# Fitting a minibinder to a bacterial nucleotidyltransferase domain

A surface that mixes oily and charged groups asks two things of a binder: cover the hydrocarbon, and leave no charge buried without a partner. This site, on a bacterial nucleotidyltransferase domain-containing protein, is such a surface, with aromatic and aliphatic side chains lying among aspartates, a glutamate and arginines.

The target sequence: MVAAESEIVVIALIVDNTVQIAELCRRQIVRKLEVFGSATTDRFDSATSDVDMIVDLEPYSDDIADRYLDLAYGLEEILGRSVDLITSRSIRNPYFRLAVDSQRETVYEDVNREAAA

The starting 71-residue minibinder, which meets the site with two helices and the loop between them: MSEEERKIIRFEQYFEKLFRKIKNMRFSDDRFILMEELIEYWAKKHPDNPEEAEELKEEFKEIKKEFEEEQ

The two are predicted to dock like this:
């Protein structure tokens, strides 16, 4: 009952809001959005834990900061909690890459979108 | 308030929020990389007030310096 329910709670939070998350991701031209970190462990506190997410916003355009902020605040509104949103291209630490690769779940992916020129 | 002023305030508020959390975050160096990139792109988008963009860059430098000194 104990350990598995932490992961299920985070998954349920995402699943219950999948349509809204996908709509937001399409508006912000997201290639891929993933969840990782405490959301994939038994230490996730559904009342207080931040949701850790990785977003691929490539290709970058002049409005990338606006896209990022609209996405970050939109996710917090949809999920009802703080979201720690990092971009795929800012992940440079090899220990971070290893930790993320073992604990990531895809939330949204645009499988056929080409980068806007 | 204009849409541009709203966006500036939103960016500044996010910047402050991230700073308050960053000292306890795992992989904080990657968060600094993210913030530096966002500031540079934001400054490119808002070229009509270069003083404001420069102020944000200076604030980021001070925050990073304070974080490194709090080890």
């Amino acid at each position: 009952m104990v350990a598995a329910e932490s992961e299920i709670v985070v998954i349920a939070l995402i699943v219950d809001n999948t349509v809204q998350i996908a709509e937001l991701c399409r508006r912000q031209i997201v290639r891929k959005l993933e969840v990782f970190g405490s959301a994939t462990t038994d230490r996730f506190d559904s009342a207080t834990s931040d949701v850790d997410m990785i977003v691929d916003l490539e290709p970058y355009s002049d409005d990338i900061a606006d896209r990022y902020l609209d996405l970050a605040y939109g996710l917090e509104e949809i999920l009802g909690r703080s979201v720690d949103l990092i971009t795929s291209r800012s992940i440079r630490n090899p220990y971070f890459r290893l930790a993320v690769d073992s604990q990531r779940e895809t939330v949204y992916e645009d499988v056929n979108r080409e980068a806007a020129a | 308030m204009s849409e541009e002023e709203r966006k500036i305030i939103r960016f500044e508020q996010y910047f402050e929020k991230l700073f308050r959390k960053i000292k306890n975050m795992r992989f904080s160096d990657d968060r600094f990389i993210l913030m530096e990139e966002l500031i540079e792109y934001w400054a490119k988008k808002h070229p009509d007030n270069p003083e404001e963009a420069e102020e944000l860059k200076e604030e980021f430098k001070e925050i990073k310096k304070e974080f490194e000194e709090e080890q």

The structures here are predictions, and the effect of each sequence change is inferred from them rather than measured. At every step, a script mutates the best binder so far, called the incumbent.

## 1. What happens with Gln13 to Phe and Lys45 to Arg?

In the binder's first helix, Gln13 only grazes the target's Tyr73, while Lys45 in the second rests against the target's Asp63. With both mutated, computed binding drops sharply. No reliable pose emerges, and such modest original contacts explain neither the size of the drop nor which mutation causes it.

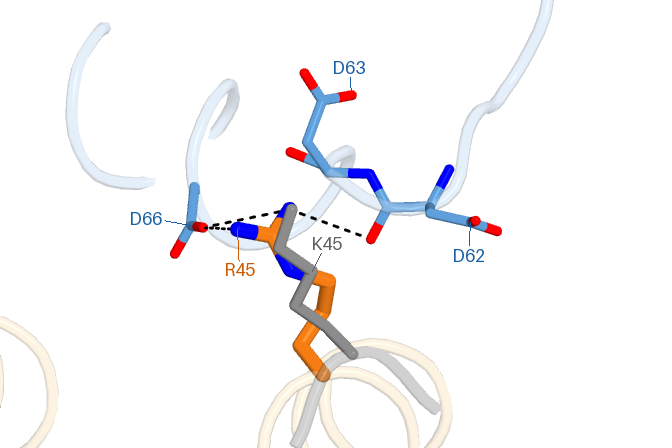
Lys45 to Arg near Asp62, Asp63 and Asp66, with the old side chain gray, the new one orange and target residues blue, as in all the close-ups. Throughout, dashed lines are the polar contacts of just the one model drawn; the text goes by what most predictions agree on, which may be fewer bonds.

## 2. How do Tyr14 to Arg and Arg31 to Tyr fare?

Tyr14, in the first helix, lies against the target's Tyr68, Leu69, Ala72 and Tyr73, with hydrogen bonds to both tyrosines. Arg31, in the second, forms a salt bridge with the target's Asp84. The calculation disfavors the pair. The binder shifts pose, and neither new side chain keeps a stable contact. Losing either the ring's packing or the charge pair could be responsible.

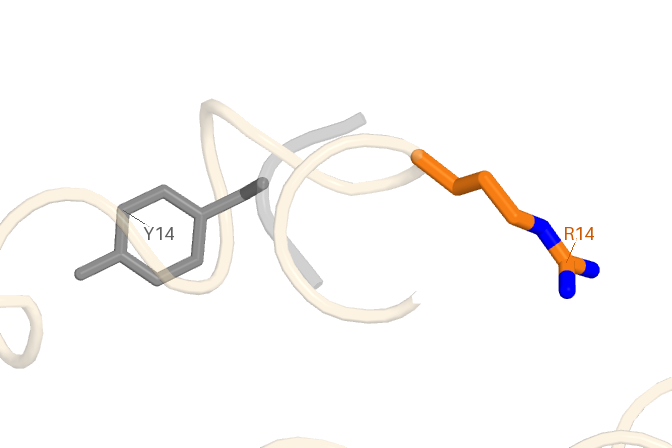
Tyr14 to Arg, with the old binder laid onto the new pose and no target residue close enough to draw.

## 3. What does Ser28 to Pro do?

Ser28 sits at the start of the binder's second helix and has no lasting contact with the target. Predicted affinity increases, making this variant the incumbent. Proline makes no stable contact either, so any benefit is probably indirect. Its ring restricts the backbone and often suits a helix's first turn, where it may steady the neighboring interface residues.

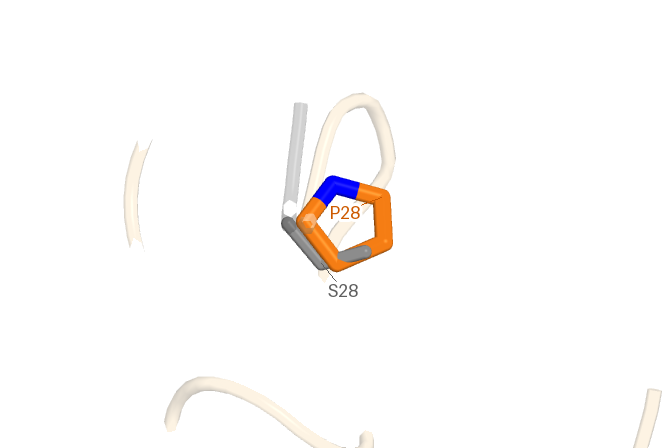
Ser28 to Pro, with no target residue near enough to show.

## 4. Does Lys17 to Arg make a difference?

Lys17, on the first helix, pairs with the target's Glu76. Computed binding holds about level, and the incumbent stays. Arginine forms the same salt bridge, suggesting that either positive side chain serves here.

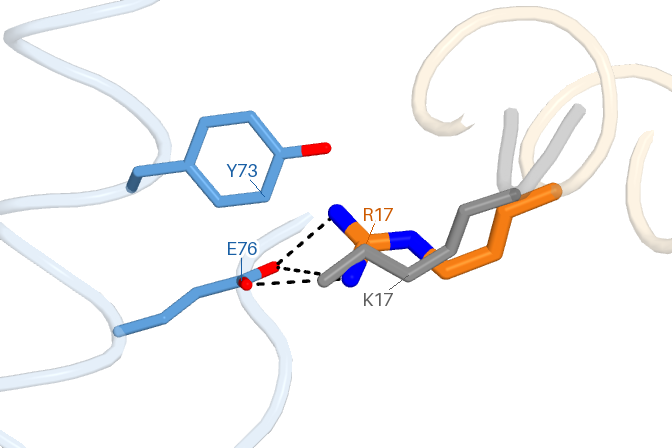
Lys17 to Arg beside the target's Tyr73 and Glu76.

## 5. What comes of Lys21 to Arg and Arg26 to Glu?

In this incumbent, Lys21 at the end of the first helix only brushes the target around Asp50 and Ser82. The loop residue Arg26 has a salt bridge to the target's Asp42. Predicted affinity is essentially unchanged, so neither mutation is kept. Arg21 bridges to Asp50, Glu26 loses touch with the target, and the binder's Phe27 picks up the target's Ala99. Gains and losses may cancel, or may all matter little.

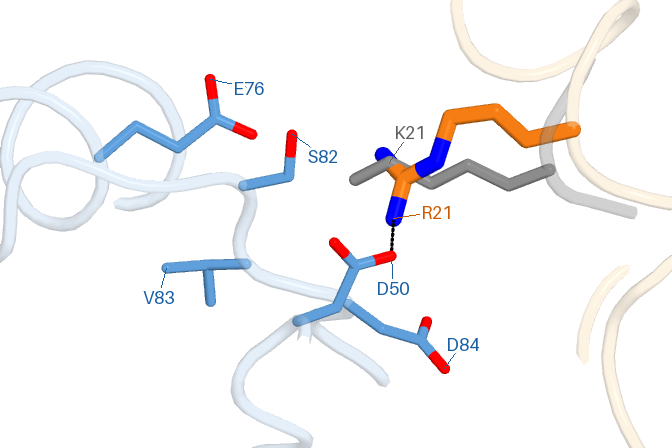
Lys21 to Arg with the target's Asp50, Glu76, Ser82, Val83 and Asp84.

## 6. How is Arg10 to Phe received?

From the first helix, Arg10 forms a salt bridge with the target's Asp70, and both packs against and hydrogen-bonds to its Tyr73. The variant is expected to be a weaker binder. Phenylalanine leans on the target's Ala72 and Tyr73 but offers no polar bonds. Although the binder's Lys7 takes over Asp70, its Tyr14 loses packing against Leu69 and Tyr73. Arginine probably suits this spot because it supplies both a charge and a flat surface.

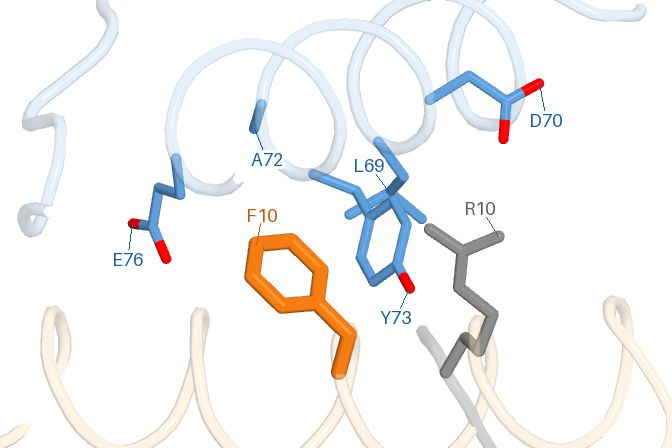
Arg10 to Phe among the target's Leu69, Asp70, Ala72, Tyr73 and Glu76.

## 7. What follows from Ile22 to His and Glu36 to Arg?

Neither Ile22 in the loop nor Glu36 in the second helix touches the target consistently. Computed binding goes up, and both mutations enter the incumbent.

His22 hydrogen-bonds to the target's Asp50, while Arg36 finds no regular partner. Elsewhere, the binder's Lys7 gains a salt bridge to the target's Asp66 and Tyr14 a hydrogen bond to the backbone of its Val83, though some packing by the binder's Asp30 and Trp42 is lost. The new bonds may help, as may a more positive binder facing an acidic site, but the two mutations cannot be separated.

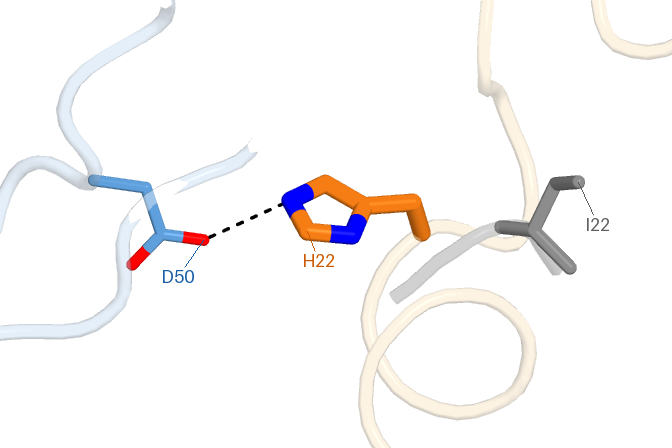
Ile22 to His near the target's Asp50, with the old binder laid onto the new pose.

## 8. Where do Tyr14 to Ile and Trp42 to Phe lead?

Besides its contacts along the target's helix, Tyr14 now hydrogen-bonds to the backbone of the target's Val83 and Leu85. Trp42, in the second helix, just skims the target's Ala65 and Asp66. Predicted affinity falls steeply, and the binder has no dependable placement. Isoleucine lacks tyrosine's reach and hydroxyl, making it the likelier cause, although Trp42 could matter to the binder's own fold.

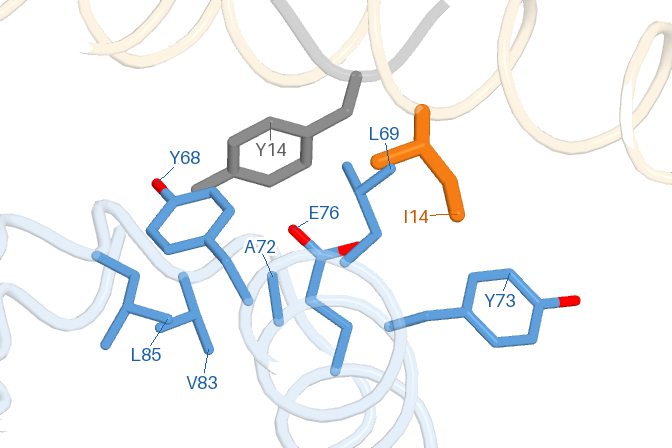
Tyr14 to Ile amid the target's Tyr68, Leu69, Ala72, Tyr73, Glu76, Val83 and Leu85.

## 9. What about Tyr14 to Trp and Lys45 to Gln?

Tyr14 starts from the same network, while Lys45 now lies against the target's Asp62 and forms a salt bridge with its Asp66. This pair is strongly disfavored by the calculation, which yields no trustworthy pose. Tryptophan is aromatic but bulkier and has no hydroxyl, so the site may need tyrosine's particular shape and bonding. Glutamine also removes a charge, however, and may share the blame.

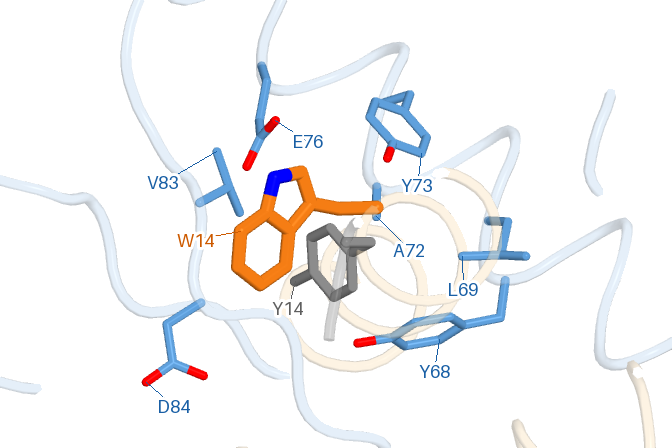
Tyr14 to Trp, laid onto the earlier design's pose, with the target's Tyr68, Leu69, Ala72, Tyr73, Glu76, Val83 and Asp84.

## 10. How do His22 to Asn and Ile33 to Trp play out?

His22 holds its hydrogen bond to the target's Asp50, and Ile33 in the second helix sits against the target's Ser90 and Arg92. The result is expected to be a stronger binder and becomes the incumbent.

Asn22 hardly reaches Asp50, but Trp33 spreads across the target's Arg89, Ser90 and Arg92. The binder's Asp30 and Leu34 gain packing nearby, while its Tyr41 loses a hydrogen bond to Arg89. A broad aromatic ring is a natural partner for arginines and offers a plausible explanation, though neither mutation is tested alone.

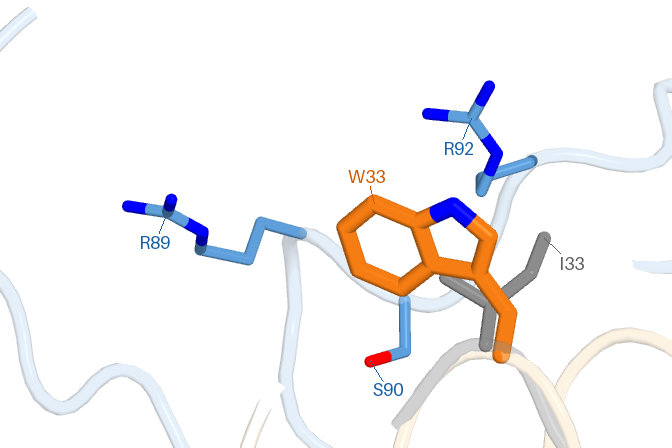
Ile33 to Trp with the target's Arg89, Ser90 and Arg92.

## 11. What is the effect of Phe11 to Val and Leu18 to Asn?

Both residues belong to the first helix, with Phe11 against the target's Leu69 and Leu18 against its Asp84. Computed binding goes down a long way. In an altered pose, Val11 still meets Leu69, but Asn18 has no steady partner. Together the mutations remove much hydrophobic surface, which may unseat the helix.

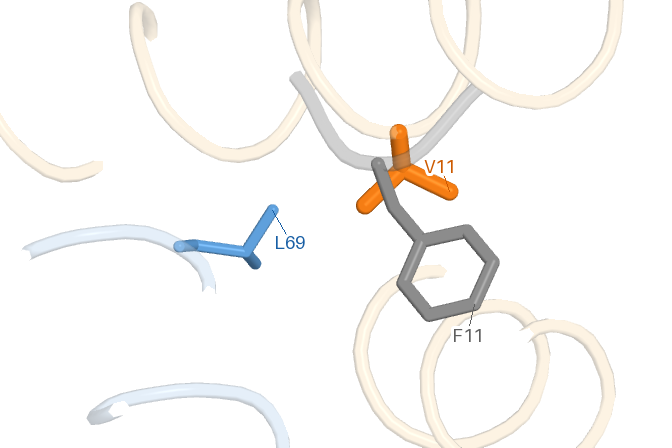
Phe11 to Val next to the target's Leu69.

## 12. What does Tyr41 to Ala change?

Tyr41, on the second helix, covers the target's Tyr60, Ser61 and Ile64. The calculation shows no real preference, so the incumbent keeps tyrosine. Alanine only grazes the target's Asp62 and Ile64, and the binder's Lys21 and Lys45 lose some packing. Apparently even a large, well-placed ring can contribute little.

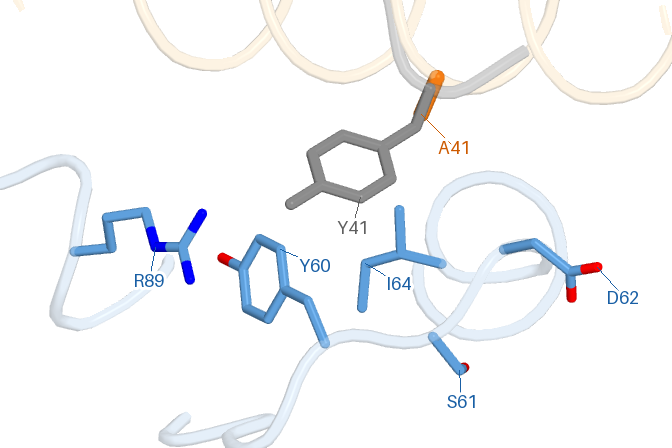
Tyr41 to Ala near the target's Tyr60, Ser61, Asp62, Ile64 and Arg89.

## 13. What does Lys21 to Arg do by itself?

Lys21 now has a salt bridge to the target's Asp50, along with a hydrogen bond and packing at its Ser82. Predicted affinity barely moves, and lysine stays. This time arginine makes no persistent contact, so those bonds seem to be worth little, perhaps because water competes for them.

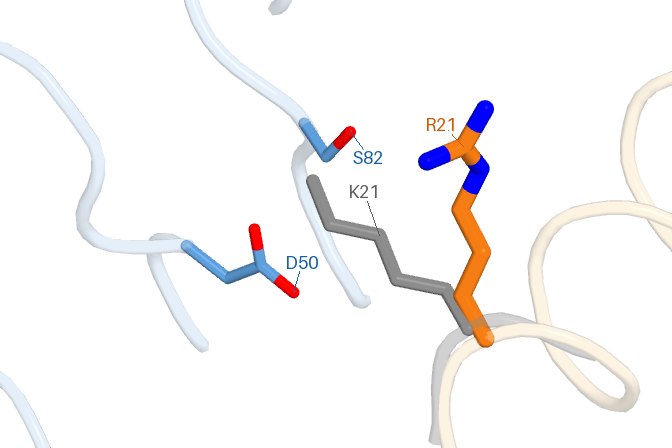
Lys21 to Arg with the target's Asp50 and Ser82.

## 14. How do Phe27 to Ala and Tyr41 to Ala combine?

From the loop, Phe27 nestles against the target's Asn93, Tyr95 and Phe96, while Tyr41 covers the patch from step 12. Predicted affinity decreases. Ala41 again makes only glancing contact, Ala27 retains just Phe96, and the binder's Asp30 and Arg31 lose their packing on that ring, although Arg26 moves onto it. Since Tyr41 to Ala alone is about neutral, the loss points to Phe27 and its aromatic cluster.

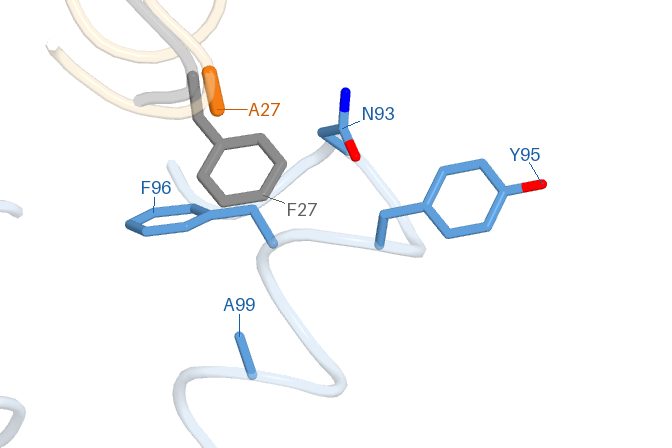
Phe27 to Ala beside the target's Asn93, Tyr95, Phe96 and Ala99.

## 15. How does Lys21 to His compare?

Lys21 again begins bonded to the target's Asp50 and Ser82. Computed binding stays much the same, as does the incumbent. Histidine holds neither partner, further evidence that these polar contacts are dispensable.

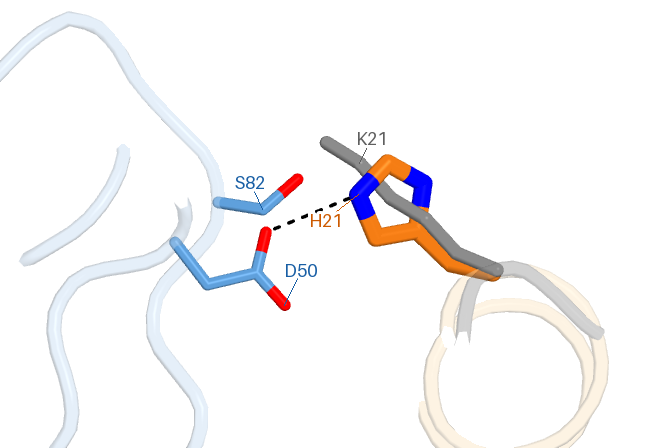
Lys21 to His with the target's Asp50 and Ser82.

## 16. What happens with Phe11 to Trp?

Phe11 packs against the target's Leu69. The variant is expected to be a far weaker binder. Tryptophan keeps Leu69 and adds the target's Ala65, but its neighbors suffer: Lys7 loses packing on the target's Asp66, Phe15 loses Tyr68, and Tyr14 loses its hydrogen bond to the Leu85 backbone. The larger ring probably props the helix out of position. With the valine variant of step 11, this hints at a narrow size requirement.

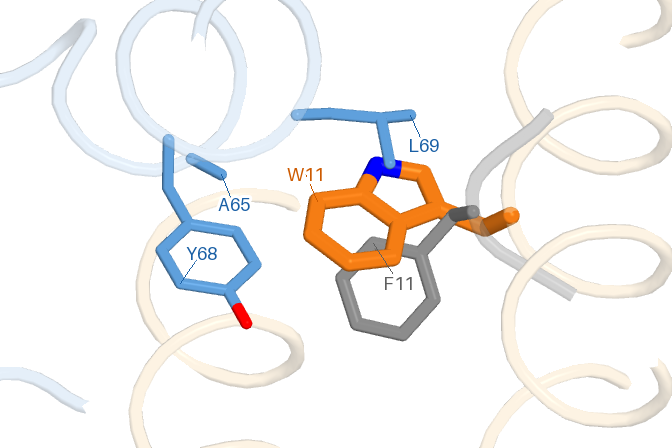
Phe11 to Trp with the target's Ala65, Tyr68 and Leu69.

## What does this target want from a binder?

The best design is the incumbent from step 10, carrying Ile22 to Asn, Ser28 to Pro, Ile33 to Trp and Glu36 to Arg. Its interface is confidently modelled, and it is expected to be a much stronger binder than the start.

Its sequence: MSEEERKIIRFEQYFEKLFRKNKNMRFPDDRFWLMRELIEYWAKKHPDNPEEAEELKEEFKEIKKEFEEEQ

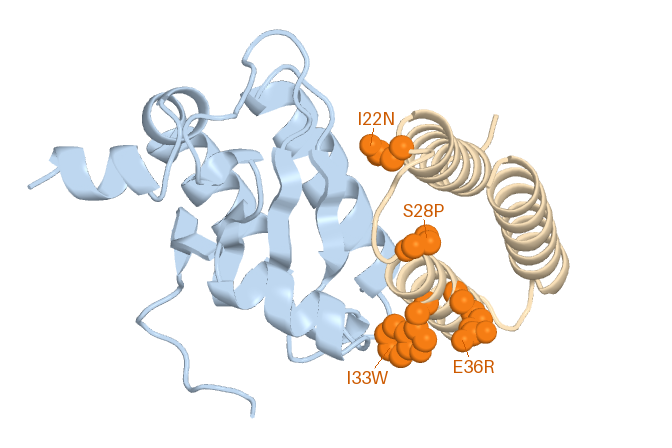
The final complex, with the target pale blue, the binder pale orange and side chains that differ from the start as orange spheres.

On the binder's first helix, the predictions favor Arg10 for the target's Asp70 and Tyr73, Phe11 for its Leu69, and Tyr14 to span its helix and strand. Every variant replacing Tyr14 loses ground, though each carries a second mutation. Lysine and arginine serve equally at position 17.

Across the loop and second helix, the predictions favor an aromatic Phe27 against the target's Tyr95 and Phe96, and a rigid Pro28. Trp33 beside the target's arginines comes with a favored pair of mutations. The binder's Asp30, Leu34, Glu37 and Leu38 complete this face but are untested, while positions 21 and 41 tolerate the substitutions tried.

The changes to avoid, by these calculations, are enlarging Phe11, stripping hydrophobic bulk from positions 11 and 18 together, trading Arg10 for a plain aromatic ring, and trimming Phe27. An added contact is a poor bargain when it disturbs the fit of its neighbors.